# Editing a nanobody against a DUF7674 domain-containing protein

Target, a DUF7674 domain-containing protein: MLPDAKIPLLIAQQIPALSPGMEQTGPVTQTIRTFTAYTKQLINKGQLQEVKKCFSMAGVLYRNGSTLLKNAIEDVFLYSISPFLEAQQYIKESLPQSLKHLRNQHLKNTLC

Starting nanobody, numbered sequentially along the chain: EVQLVESGGGLVQAGGSLRLFCAASGFTVNNDITAWLRQAPGKRREWVALILPDGGTEYADSVKDRFTISRDNAKNTVSLQMNSLKPEDTAIYFCARVLGIRSKLWGQGTQVTVSS

The two are predicted to dock like this:
């Protein structure tokens, strides 16, 4: 399990453009808000290879994170990118399987 | 153009069978959850069956073991086999593509009428 205190450094190492936004340590939920905002900027700019890197990172954080981090990926990251997934199939196809599965369980529950 | 078109509805005697079809255009059916819902006169629309992108299926208790949802990726269709039909199955049946929590694409519906 990845410790919450290490998450800003991990993100900065994998996504160097986020290093300035990761210099301040705070609650992991704030780290995820910053990461999410950057991911949305990339989607809006059409920078698909960088979006895939962010999606891969989100998958790693979700699979290996604390309960608090998993909840942030679910409630902040996936929630915020959902309109883009609905509008653009190729962005949805770029999600890691763990996040696709999570999203499908949420959508199924809206029917039942 | 993105759309769903239902077909196969009709009049059938109680105990009979009917197969509904949902033809998708403008997208590939196996990318999203597809569901069948129904609405009887004066009642709320209720879900009946769904199929997940991975092929998993689920059914409402009222139709379990009588209805079967399936998907034909080559024809880009989803179907609902309805066996042992009862008068209470009388409804307009809709297929839906689940795009998001508040976002669904609906077909126009097909009428199923089960006479006693």

All structures and binding changes here were computed from predicted interfaces, and none was measured.

## The CDR3 loop and its CDR1 neighbours

The first mutant carried p.Ile101Met in CDR3, where the isoleucine had packed against target Thr110. Predicted engagement of the target waned sharply, and the starting design remained the running best. No reliable binding pose emerged. Methionine is also hydrophobic, so the site may have depended on isoleucine's stiffer, branched shape.

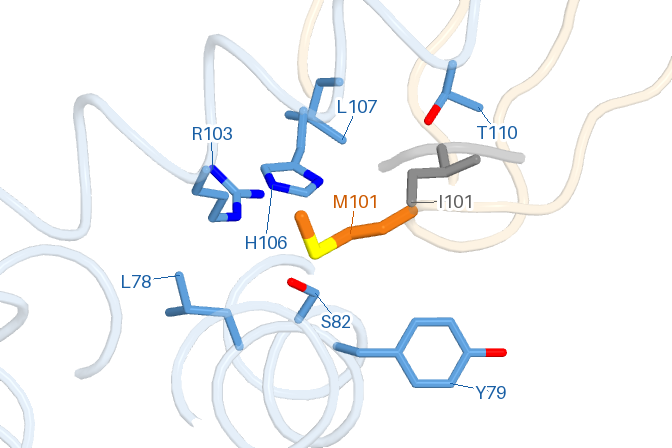
The edit p.Ile101Met near target Leu107 and Thr110, with the old side chain gray, the new one orange and target residues blue. These views use one predicted model apiece and draw its polar contacts as dashes; only those that persist from model to model count as bonds in the text.

Next came p.Asp32Thr/p.Leu99Phe. In CDR1, Asp32 had formed a salt bridge with target Lys92, while the backbone of Leu99 in CDR3 had hydrogen-bonded to target Arg103. As I read the prediction, this was a large loss for binding. The mutant could not be placed with confidence. Removing the charge was a plausible cause, since a backbone bond can survive a side-chain swap, but the pair left that unproven.

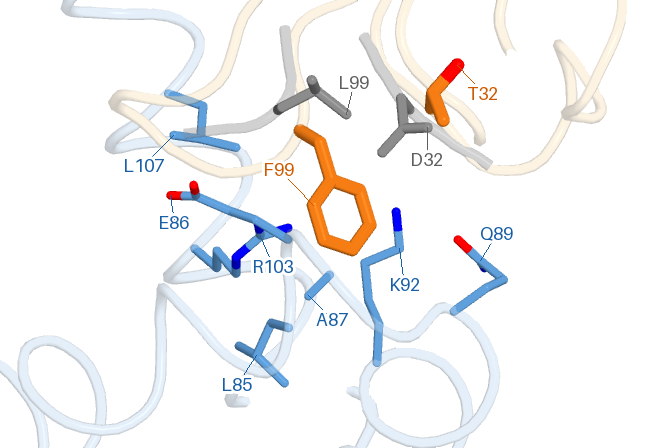
The edits p.Asp32Thr/p.Leu99Phe, overlaid on the earlier pose near target Lys92 and Arg103.

The mutant p.Leu99Phe/p.Ser103Val repeated the phenylalanine and replaced a CDR3 serine that had grazed target Glu86. Introduced into the running best, it produced a steep drop in predicted binding. Its pose was again uncertain. Valine offers a carboxylate no hydrogen bond, although the phenylalanine, common to both double mutants, could also have been responsible.

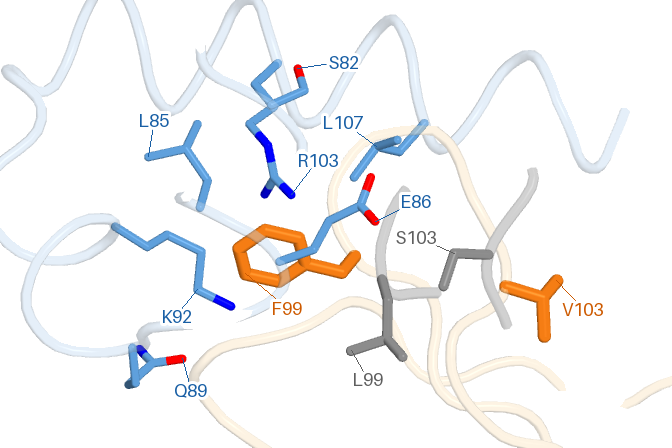
The edits p.Leu99Phe/p.Ser103Val, overlaid on the earlier pose near target Glu86 and Arg103.

## Around target Leu107 and Leu111

In p.Ala35Phe/p.Ser103Pro, the same serine beside target Glu86 changed along with a CDR1 alanine that had rested on target Leu111. Modelled engagement fell markedly, with no dependable pose. A phenyl ring may have crowded the alanine's space, or proline may have distorted CDR3.

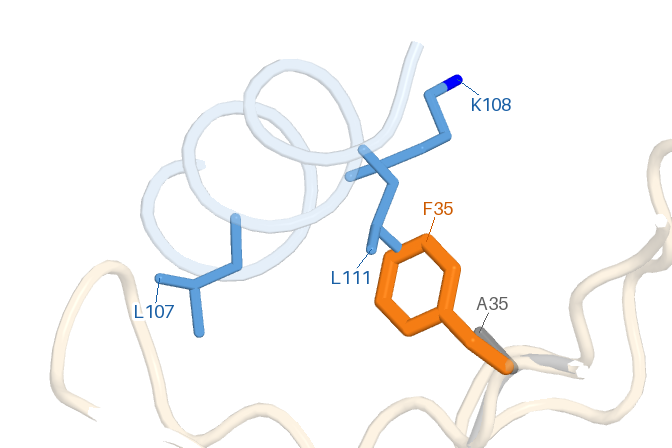
The edits p.Ala35Phe/p.Ser103Pro, shown at position 35 on the earlier pose beside target Leu107, Lys108 and Leu111.

The single edit p.Ala35Gly removed just the methyl group that had touched target Leu111. The way I see it, this was a major predicted loss for binding. No convincing complex was found. Glycine gives up packing surface and loosens the backbone, and either effect could have mattered.

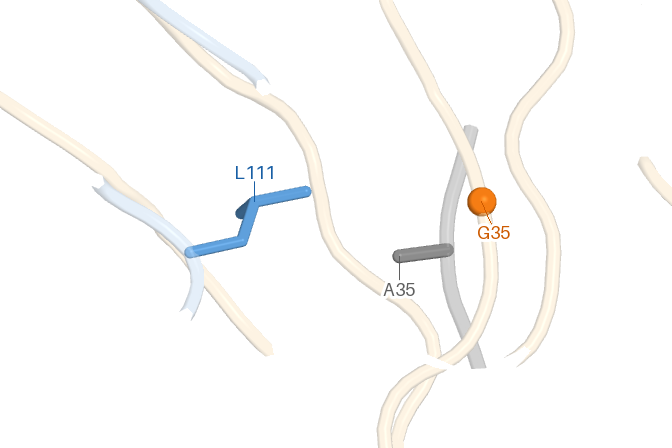
The edit p.Ala35Gly beside target Leu111.

The mutant p.Ile33Leu/p.Leu99Tyr altered the CDR1 isoleucine lying against target Asn104, Leu107 and Lys108, and the leucine whose backbone bonded to target Arg103. It produced essentially no net change in predicted binding and was not adopted. Leu33 let go of target Asn104, while Tyr99 kept the backbone bond and reached target Glu86.

Elsewhere, binder Asn31 gained a hydrogen bond to target Gln89, and binder Asp32 a salt bridge to target Arg103. Packing on target Thr110 passed from binder Ile101 to Val98. These gains and losses apparently balanced, and an aromatic ring could evidently fit at position 99.

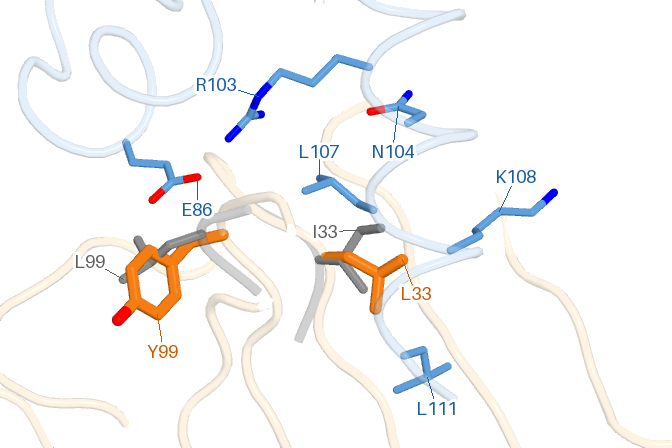
The edits p.Ile33Leu/p.Leu99Tyr among target Glu86, Arg103, Asn104, Leu107 and Lys108.

With p.Ile33Tyr/p.Lys104Leu, the isoleucine on target Asn104, Leu107 and Lys108 became aromatic, and a CDR3 lysine that had packed on target Leu111 lost its charge. Computed engagement weakened greatly, and the binder's position was unresolved. Tyrosine may have been too bulky against the target helix, but the lysine edit could not be excluded.

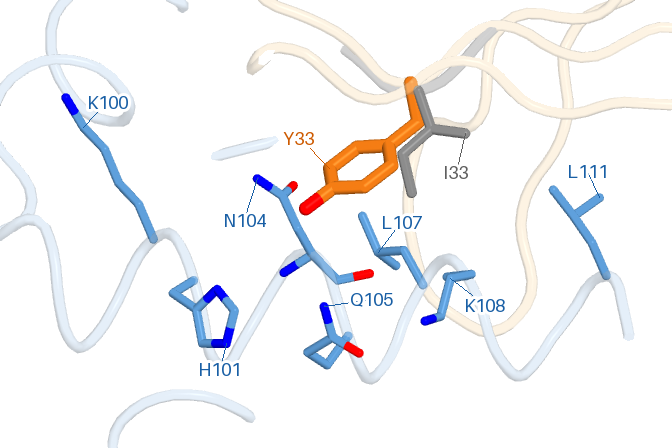
The edits p.Ile33Tyr/p.Lys104Leu, shown at position 33 on the earlier pose near target Asn104, Leu107 and Lys108.

## CDR2 and the surrounding loops

The edit p.Pro53Thr replaced a CDR2 proline that had leaned on target Asn104. I read the result as a large loss for predicted binding. No trustworthy pose remained to inspect. Proline restricts the backbone, so it may have shaped the loop as well as supplying a contact.

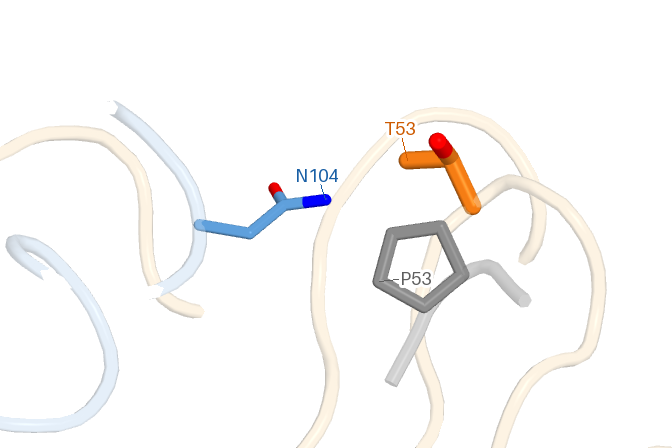
The edit p.Pro53Thr beside target Asn104.

The mutant p.Leu50Ile/p.Leu99Trp changed a CDR2 leucine touching target Lys108 and Leu111, together with the leucine backbone-bonded to target Arg103. Introduced into the running best, it left predicted binding about level and was not kept. Ile50 held both contacts, and Trp99 preserved the bond while packing on target Glu86, but binder Ala35 lost target Leu111. As with tyrosine, a larger ring at position 99 added contact without an overall benefit to the mutant.

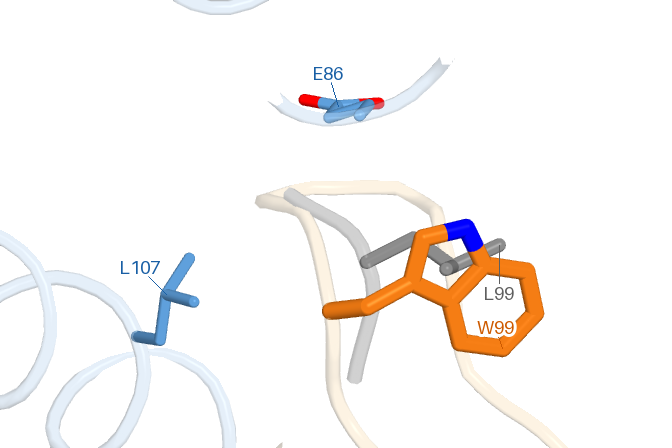
The edits p.Leu50Ile/p.Leu99Trp, shown at position 99 near target Glu86 and Leu107.

In p.Asp32Ile/p.Gly100Tyr, the salt-bridge partner of target Lys92 changed along with a CDR3 glycine that had brushed target Glu86 and Leu107. Engagement was predicted to wane severely, and the mutant found no well-defined placement. Isoleucine cannot pair with a charge, and tyrosine may not have fitted where glycine had, so either edit could explain it.

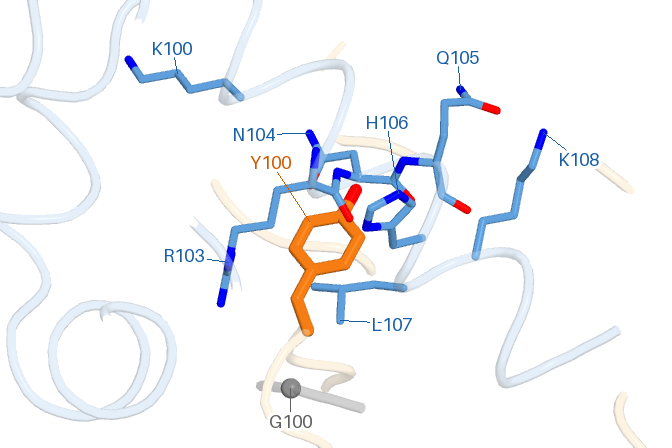
The edits p.Asp32Ile/p.Gly100Tyr, shown at position 100 on the earlier pose near target Arg103, Asn104 and Leu107.

The pair p.Asn31Gly/p.Glu58Gln edited a CDR1 asparagine resting on target Gln89 and a CDR2 glutamate that had both packed and formed a salt bridge with target Lys108. To my eye, this was a heavy loss for modelled binding. The pose could not be trusted. Glutamine keeps glutamate's shape without its charge, which pointed to the salt bridge, although glycine also removed a contacting side chain.

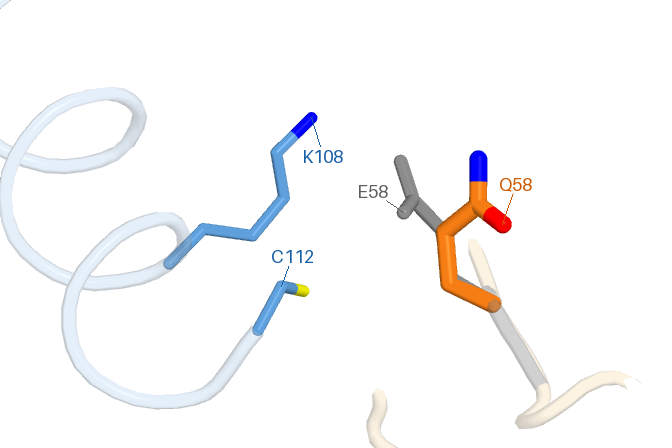
The edits p.Asn31Gly/p.Glu58Gln, shown at position 58 on the earlier pose near target Lys108 and Cys112.

## The polar patch from target Glu86 to Lys92

The edit p.Ser103Asn revisited the serine that had only skimmed target Glu86. Introduced into the running best, still the starting design, it produced a clear gain in predicted binding and was carried forward. Binder Asn103 now hydrogen-bonded to target Glu86. Its longer side chain probably brought a donor within reach of the carboxylate, something neither valine nor proline could offer.

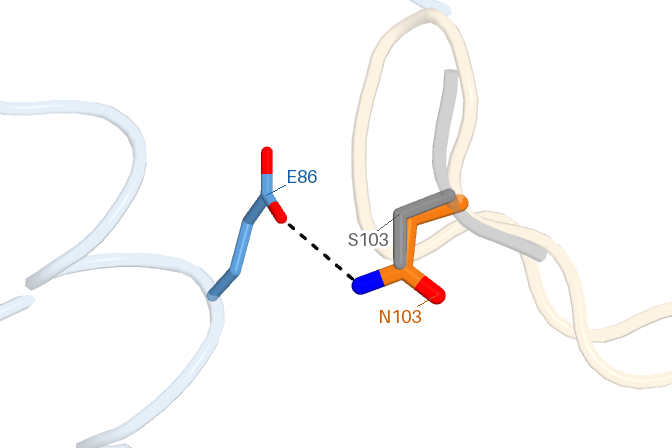
The edit p.Ser103Asn beside target Glu86.

On that background, p.Asn31Glu/p.Ile33Met changed the asparagine on target Gln89 and the isoleucine on target Asn104, Leu107 and Lys108. Predicted engagement intensified greatly, and this mutant became the running best. Glu31 stayed on target Gln89 and added a backbone hydrogen bond to target Lys92, while Met33 retained all of isoleucine's partners.

The neighbouring packing shifted too. Framework Leu37 reached target Leu111 and framework Trp47 reached target Lys108, as binder Leu50 and Val98 left target Leu111. An acid near a lysine and a flexible methionine may have let the surfaces settle together, but neither edit was tested alone.

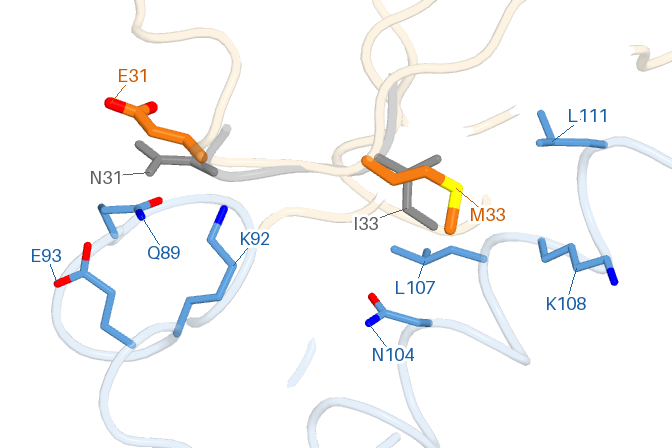
The edits p.Asn31Glu/p.Ile33Met near target Gln89, Lys92, Asn104, Leu107 and Lys108.

## Charged and hydrophobic contacts along the target helices

The edit p.Glu58Ser shortened and neutralized the glutamate paired with target Lys108. As I see it, this was a large predicted loss against the new running best. No credible pose was obtained. Together with the earlier glutamine mutant, this single edit suggested that position 58 needed a long, negatively charged side chain.

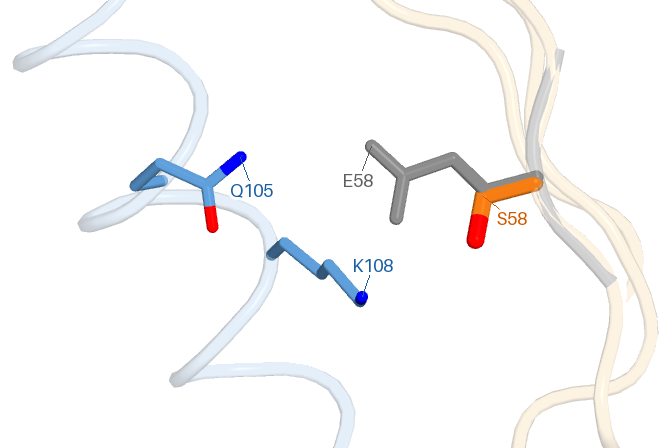
The edit p.Glu58Ser, overlaid on the earlier pose near target Gln105 and Lys108.

The edit p.Val98Ser put a hydroxyl where a CDR3 valine had packed on target Leu107. Introduced into the running best, it cut computed binding sharply and left the docking uncertain. A small polar residue was probably a poor substitute against leucine's hydrophobic surface.

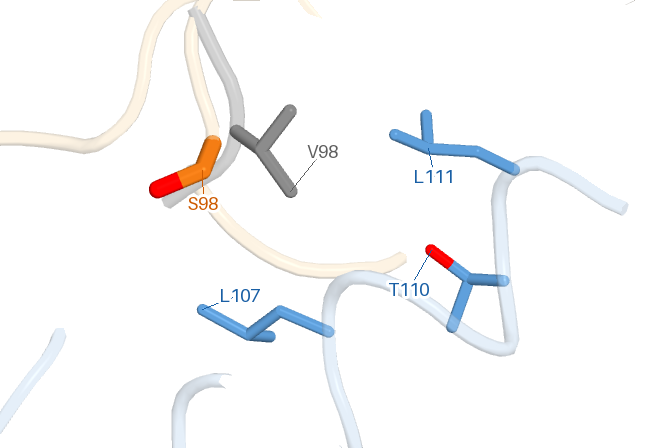
The edit p.Val98Ser, overlaid on the earlier pose near target Leu107, Thr110 and Leu111.

The mutant p.Asp32Gly/p.Asn103Ile replaced the aspartate bridging to target Lys92 and the asparagine bonded to target Glu86. Predicted engagement declined steeply, with no reliable arrangement of the complex. Neither new residue could make its predecessor's polar contact, which was the likely cause, though their shares could not be separated.

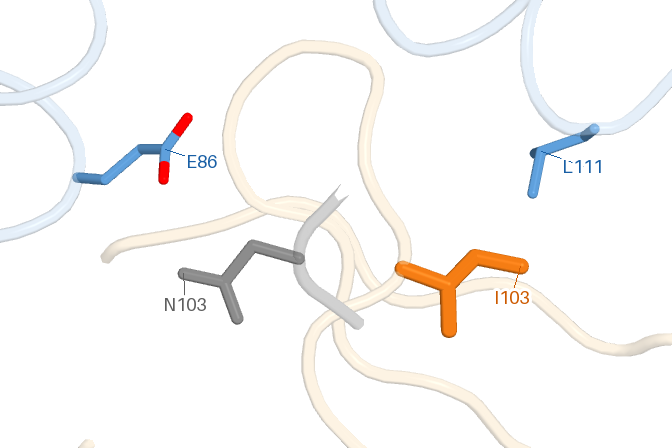
The edits p.Asp32Gly/p.Asn103Ile, shown at position 103 on the earlier pose near target Glu86 and Leu111.

## What the target wants from a binder

The best design overall carried p.Asn31Glu/p.Ile33Met/p.Ser103Asn. It was predicted to bind far better than the start, with moderate confidence in its interface.

Its sequence: EVQLVESGGGLVQAGGSLRLFCAASGFTVNEDMTAWLRQAPGKRREWVALILPDGGTEYADSVKDRFTISRDNAKNTVSLQMNSLKPEDTAIYFCARVLGIRNKLWGQGTQVTVSS

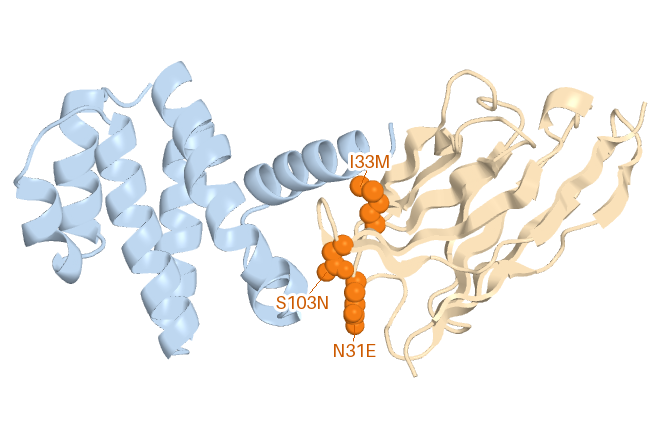
The whole final complex, with the target pale blue, the binder pale orange and the side chains that differ from the start as orange spheres.

The predictions favored polar partners for the charged residues on the target's helices: binder Glu58 for target Lys108, binder Asn103 for target Glu86, and binder Asp32 for target Lys92. Every mutant lacking Asp32 fared poorly, although each carried a second edit. Binder Glu31 and Met33 were favored as a pair, lying against target Gln89 and the Asn104, Leu107 and Lys108 surface, respectively.

They also favored closely fitted nonpolar side chains, with binder Ala35 on target Leu111, Val98 on target Leu107, Ile101 on target Thr110 and Pro53 in CDR2. Framework Leu37 and Trp47 added packing on target Leu111. Binder position 99 bonded to target Arg103 through its backbone and accepted tyrosine or tryptophan in double mutants, yet both phenylalanine mutants fared poorly, for reasons the contacts did not explain.

The predictions argued against neutralizing the binder's Asp32 or Glu58, or placing a nonpolar residue at its position 103. They likewise disfavored glycine at 35, threonine at 53, serine at 98 and even methionine at 101. Aromatic rings at 33, 35 and 100 also looked unpromising, though they were tried only alongside other edits.